Researcher: How does a binder cover an exposed hydrophobic helix while accommodating the histidines along it and a positively charged loop nearby? That is the problem at this site on a Lactobacillaceae acyltransferase.

The target sequence is: MINLGTNGPPTKHDINSVLKTVGSKRQIFWINTRVPRHWQNTTNRLISQTAKKHANVHVVNWYRASKGHAGWFASDRVHVDLTGAIHYTHTLAAEIAKDLN

The starting 78-residue minibinder is: SNEDRRMAREQKQLVKMAKELLPISSKFIEVEKQIEAATKAGDKKKAAALKAKRAALAAEIMALLKDFNKFVKKNGLN

The predicted pose of the binder on its target:
């Protein structure tokens, strides 16, 4: 199960709904976000807190991976360009391969 | 249960796709570093050859991403 953080902060209801739907047996890869929005840090904190509480929730740390790489983003600074998409995918694939070993 | 078996198969497929993609995306990143080094060295011929290699790797990655994104969309949440 892969979940994206780029569409704004999840509500408590959204988080609980995902956890209930998936249960504790399925792995959740939750991708945090780098966006020029006031809600970025709140979203990333919620994702990290959820991963700390649930052993089946893994953070895909796009925020860290994309630090200093303005060139990976389109002019809106939200969507990735081709290079950014490849690095985004690499970050995700690396986490999936590591955490499911 | 049938749901447990389905989830196990889906997780195996996700790992397989990630392991297939990762060596190619890692090579792309390596080539990016090589382009930067060649450019800083002023080696325009080497930089051009590496950019062609980067383009070929990007095409291979995008082909794999088509299948990966289809799988993620089928098995992903919002």
């Amino acid at each position: 199960m892969i979940n994206l953080g780029t569409n704004g902060p999840p509500t408590k209801h959204d988080i609980n709904s995902v956890l209930k739907t998936v249960g504790s047996k399925r792995q959740i890869f939750w991708i945090n976000t780098r966006v020029p929005r006031h809600w970025q840090n709140t979203t990333n904190r919620l994702i990290s807190q959820t991963a700390k509480k649930h052993a089946n929730v893994h953070v895909v740390n796009w925020y860290r991976a994309s630090k200093g790489h303005a060139g990976w983003f389109a002019s809106d600074r939200v969507h990735v360009d081709l290079t950014g998409a490849i690095h985004y995918t690499h970050t995700l694939a690396a986490e999936i391969a590591k955490d499911l070993n | 249960s049938n749901e447990d078996r389905r989830m196990a198969r889906e997780q195996k497929q996700l790992v397989k796709m990630a392991k297939e993609l990762l060596p190619i995306s890692s090579k792309f990143i390596e080539v990016e570093k090589q382009i930067e080094a060649a450019t800083k060295a002023g080696d325009k011929k080497k930089a051009a050859a590496l950019k062609a290699k980067r383009a070929a790797l990007a095409a291979e990655i995008m082909a794999l991403l088509k299948d990966f994104n289809k799988f993620v969309k089928k098995n992903g949440l919002n």

Modeller: All structures here are computed, and the binding outcomes are predictions drawn from them, not measurements. The binder's first helix runs from target K25 and R26 in the loop, past A93 and H90, to H87. Its second helix meets target L82, I86 and L92. Each variant is made from the best design so far and compared with it, and only improvements carry forward.

Researcher: What does L to N at position 22 do?

Modeller: Predicted binding is greatly reduced. In the first helix, leucine rests against target H90, A93 and A94, whereas asparagine keeps only A94. A polar amide probably suits this largely nonpolar patch poorly.

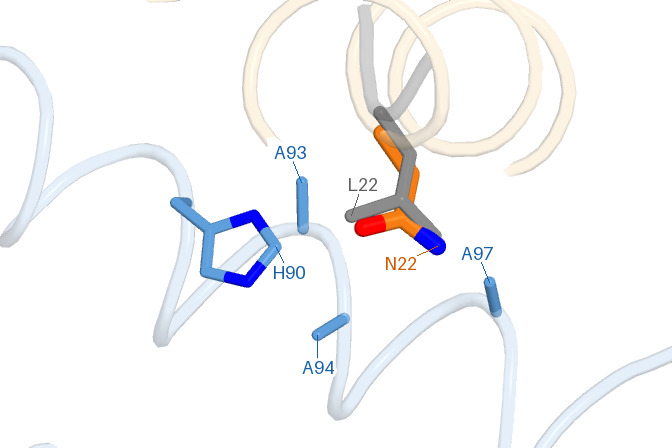
L to N at position 22, with the old side chain gray, the new one orange, and target H90, A93, A94 and A97 blue. Dashes in these pictures mark polar contacts in a single prediction; a bond that most other predictions lack is treated as absent in the text.

Researcher: And M to Y at position 7 with S to T at position 25?

Modeller: This variant comes out ahead in the prediction, and both replacements are kept. Tyrosine lies against target K25 and R26, where methionine meets only R26. Threonine preserves serine's hydrogen bond to target H90 while adding a methyl group. Either could be responsible.

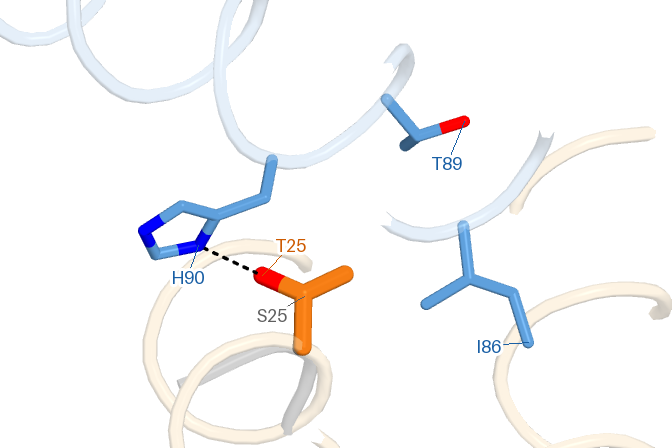
S to T at position 25, beside target I86, T89 and H90.

Researcher: What about E to H at position 32 with L to S at position 65?

Modeller: The modelled interface deteriorates. Histidine loses glutamate's hydrogen bond to target H87 and only grazes W72 and T83. On the second helix, serine gives up leucine's contact with target T89. Both losses may matter.

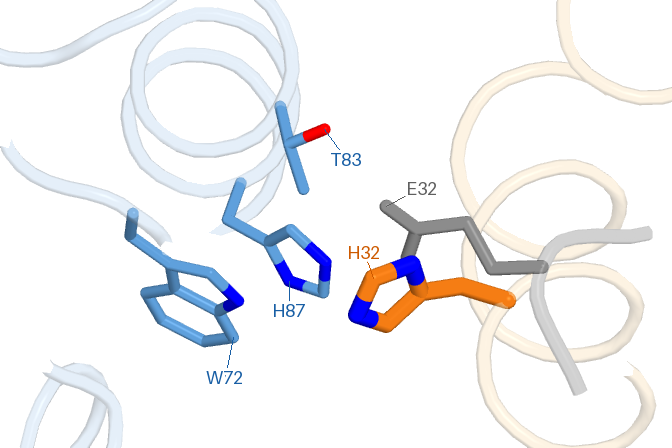
E to H at position 32, with target W72, T83 and H87.

Researcher: How does I to P at position 61 fare?

Modeller: It brings a large predicted loss. Isoleucine sits against target I86, while proline makes no lasting contact. Lacking a backbone amide hydrogen, proline may also disturb the second helix.

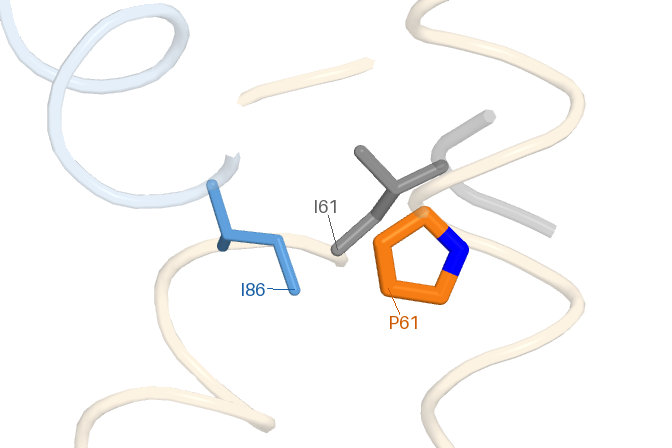
I to P at position 61, near target I86.

Researcher: What about D to Y at position 4 with Y to W at position 7?

Modeller: This variant is less likely to bind, by the model. Position 4 loses its salt bridge to target K25. Tryptophan keeps tyrosine's contacts and hydrogen bonds to the backbone of target K25, but the binder shifts, and its L14 leaves target F29 and I96. The two effects cannot be separated.

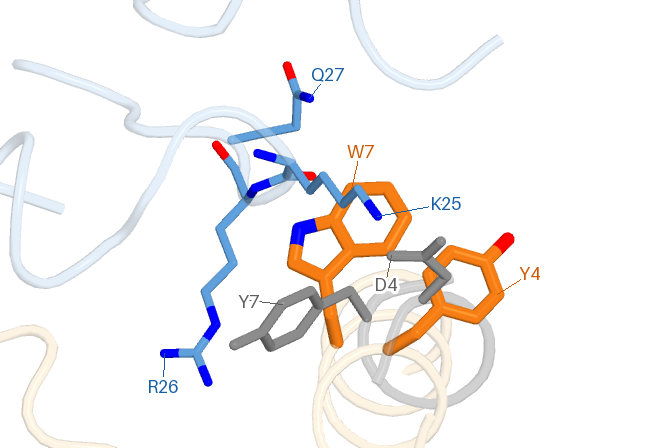
D to Y at position 4 and Y to W at position 7, with target K25, R26 and Q27.

Researcher: And Q to W at position 11 with I to F at position 61?

Modeller: Predicted binding is essentially unchanged, so neither is kept. Tryptophan adds target F29, D99 and N101 to glutamine's contact with Q27. Phenylalanine adds target L82, A85 and T89 to I86. Losses elsewhere, including binder D4's salt bridge, may offset the wider coverage.

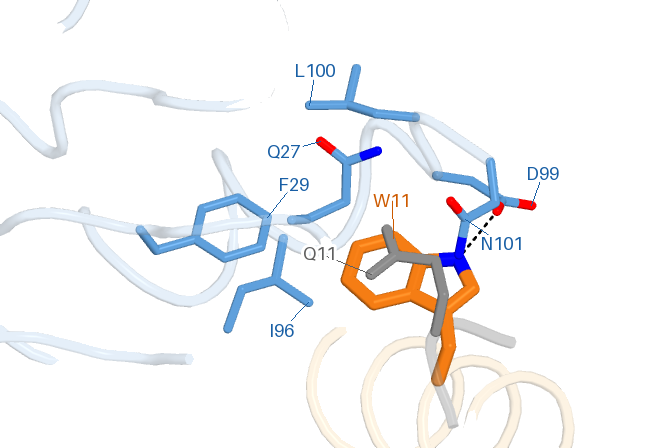
Q to W at position 11, among target Q27, F29, D99 and N101.

Researcher: What follows from L to N at position 21 with N to H at position 78?

Modeller: The pair comes out behind in the prediction. Asparagine drops leucine's contact with target T89, while the binder's previously unengaged end merely brushes target N3. Lost nonpolar packing is a plausible cause, though it is not isolated.

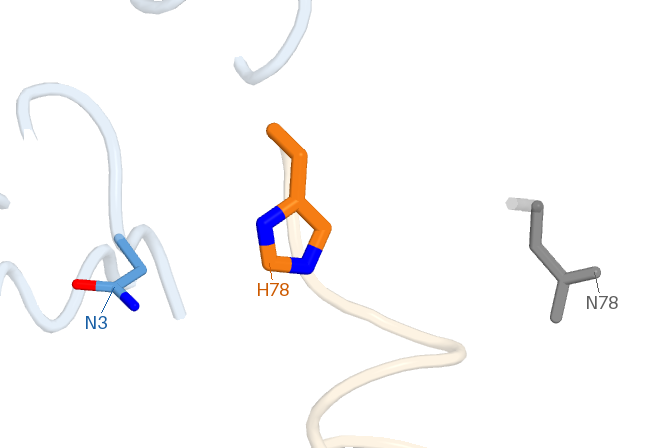
N to H at position 78, near target N3, with the old binder overlaid on the new pose.

Researcher: What about E to T at position 32?

Modeller: The modelled interface deteriorates sharply. Glutamate lies against target H87 and hydrogen bonds to it, while threonine has no stable partner. Since histidine here also loses H87, glutamate's reach and carboxylate both seem useful.

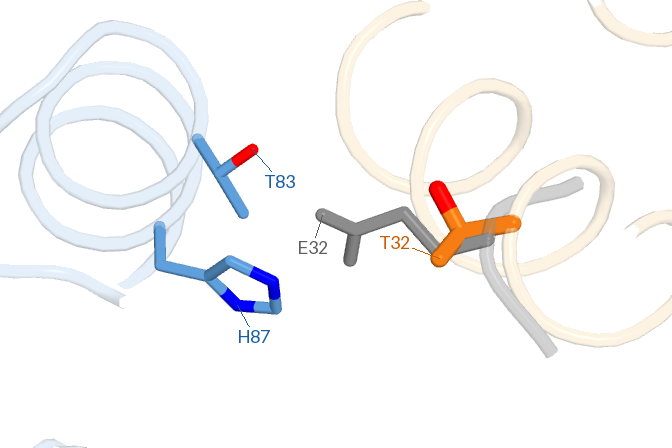
E to T at position 32, with target T83 and H87.

Researcher: And F to L at position 28?

Modeller: By the model, it is much less likely to bind. Both side chains touch target I86, but binder I61 now loses its own contact with that residue. The larger ring may organize the packing of both helices around it.

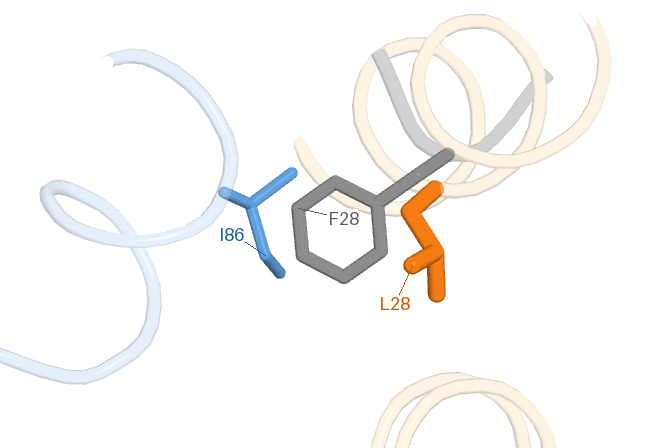
F to L at position 28, beside target I86.

Researcher: How about E to Y at position 10 with S to A at position 26?

Modeller: Predicted binding is reduced. Tyrosine trades a salt bridge with target R26 for a glancing contact with M1. Binder position 26 only skims target H90, before and after. Which replacement does the harm is unresolved.

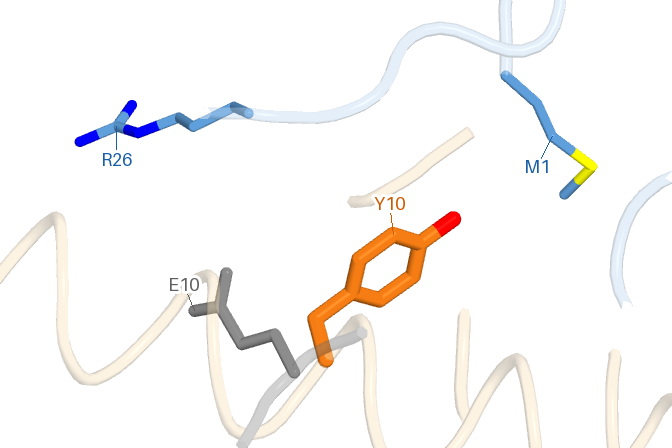
E to Y at position 10, with target M1 and R26.

Researcher: What happens with L to R at position 22 plus F to L at position 28?

Modeller: The variant falls far behind in the prediction. Arginine keeps target A93 and A94 but loses H90, and leucine still meets I86. The binder moves, and its E32 loses the hydrogen bond to target H87. The replacement at 28 is very costly alone, so arginine's share is unclear.

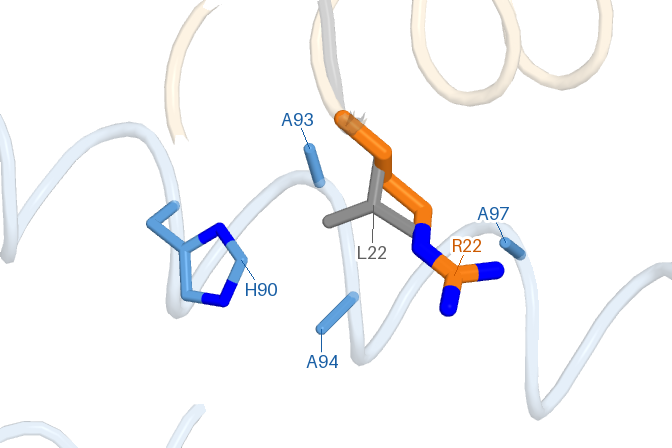
L to R at position 22, with target H90, A93, A94 and A97.

Researcher: And Q to E at position 11?

Modeller: The prediction stays about level, so glutamine remains. The side chain's contact moves from target Q27 to L100. Together with the tryptophan variant, this suggests a tolerant position.

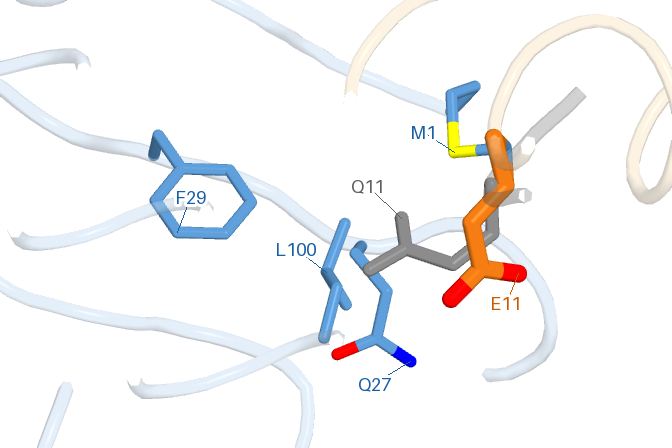
Q to E at position 11, near target Q27, F29 and L100.

Researcher: What does Y to R at position 7 do?

Modeller: It gives a predicted loss. Arginine keeps tyrosine's contact with target R26 but loses K25, and binder D4's salt bridge disappears. Repulsion between the two nearby arginines is a likely contributor.

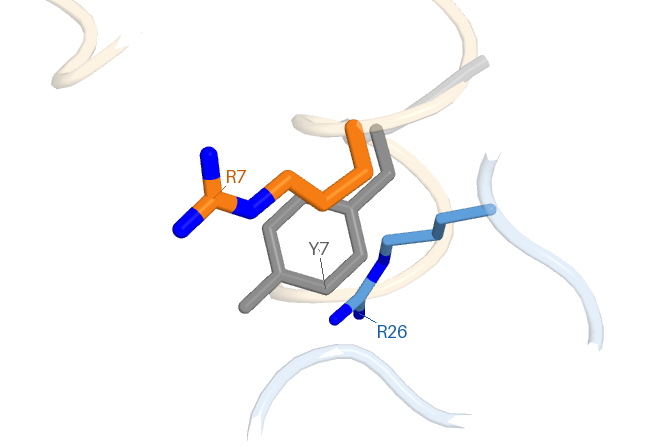
Y to R at position 7, beside target R26, with the old binder overlaid on the new pose.

Researcher: What about A to M at position 58 with V to Y at position 72?

Modeller: The modelled interface deteriorates with this second-helix pair. Methionine reaches target L82 and I86, which alanine hardly meets, but tyrosine loses valine's contact with target I2. That loss may outweigh the added packing, or the extra bulk at 58 may itself be unhelpful.

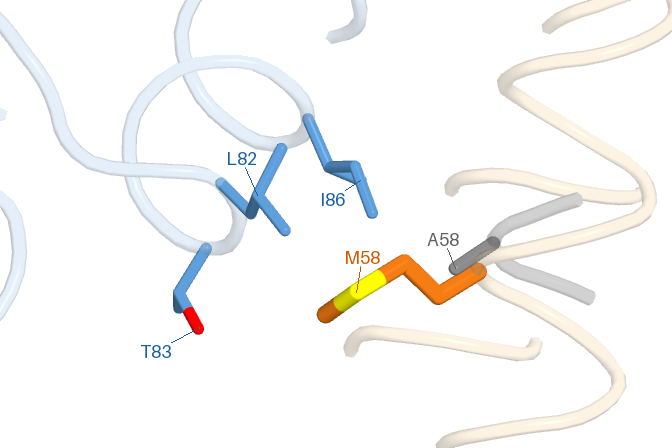
A to M at position 58, with target L82, T83 and I86.

Researcher: And A to M at position 18 with A to R at position 58?

Modeller: Predicted binding is reduced. Methionine meets the same target residues as alanine, A93 and I96, and arginine makes fuller contact with L82 and I86. However, binder D4 and Q11 lose their contacts with the target loop. Larger side chains may alter how the helices sit.

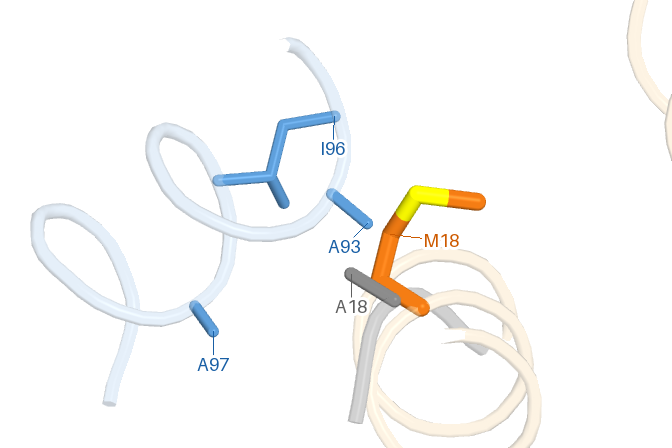
A to M at position 18, with target A93, I96 and A97.

Researcher: How does E to Q at position 10 fare?

Modeller: It yields a predicted gain and is kept. Glutamine has no persistent target contact, but binder E3 takes over the salt bridge to target R26, and binder Y7 hydrogen bonds to the backbone of target Q27. This rearrangement may explain the gain. The earlier tyrosine variant also loses the original bridge, but gains no substitute.

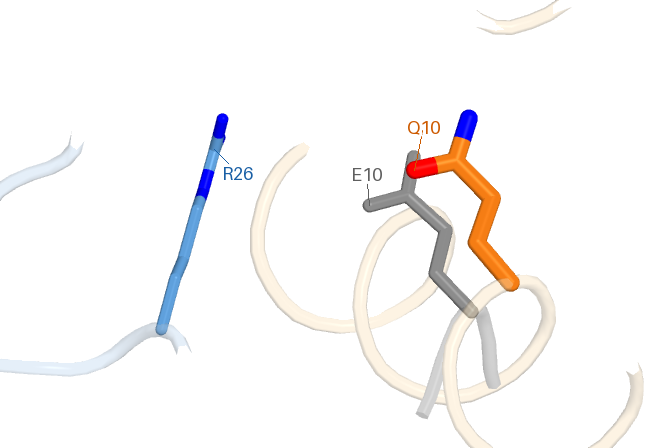
E to Q at position 10, near target R26.

Researcher: And M to I at position 62?

Modeller: Predicted binding is about the same, so methionine stays. Both side chains rest on target L82, which appears to accept either hydrophobic shape.

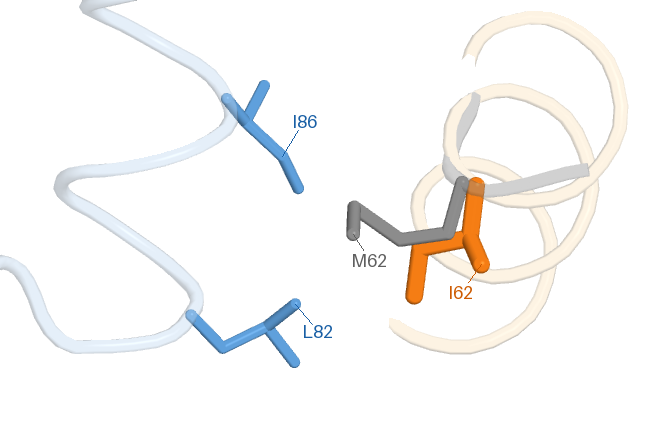
M to I at position 62, with target L82 and I86.

Researcher: Which design is best overall?

Modeller: It carries M to Y at position 7, E to Q at position 10 and S to T at position 25. It comes out far ahead of the start in the prediction, with a confidently modelled interface.

Its sequence is: SNEDRRYARQQKQLVKMAKELLPITSKFIEVEKQIEAATKAGDKKKAAALKAKRAALAAEIMALLKDFNKFVKKNGLN

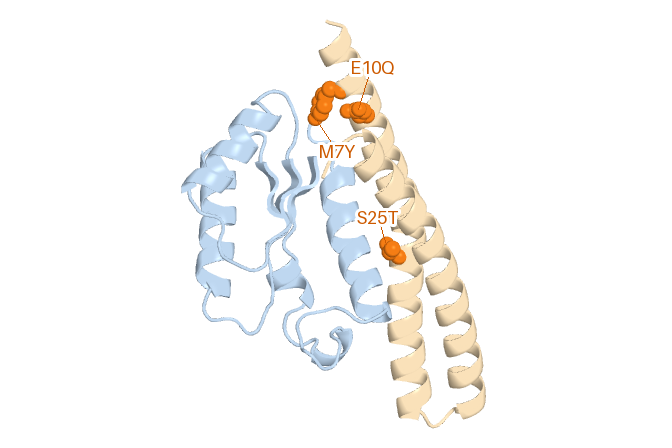
The final complex, with the target pale blue, the binder pale orange and the changed side chains as orange spheres.

Researcher: What does this target want from a binder?

Modeller: The predictions most clearly favor three binder residues: a nonpolar L22 against target A93 and A94, an aromatic F28 against target I86, and a long, acidic E32 reaching target H87. Position 61 appears to need a helix-compatible hydrophobic residue, also against target I86. Paired replacements give weaker support for a small A18, hydrophobic L21 and V72, and T25 hydrogen bonding to target H90.

Near the target's basic loop, the predictions favor binder Y7 and a neutral Q10, with E3 supplying the countercharge. Positions 11 and 62 allow some variety. The things to avoid are positive charge at 7, proline at 61, a small polar residue at 22 and shorter side chains at 28 or 32. Bulk that simply touches more of the target brings no predicted gain in these variants.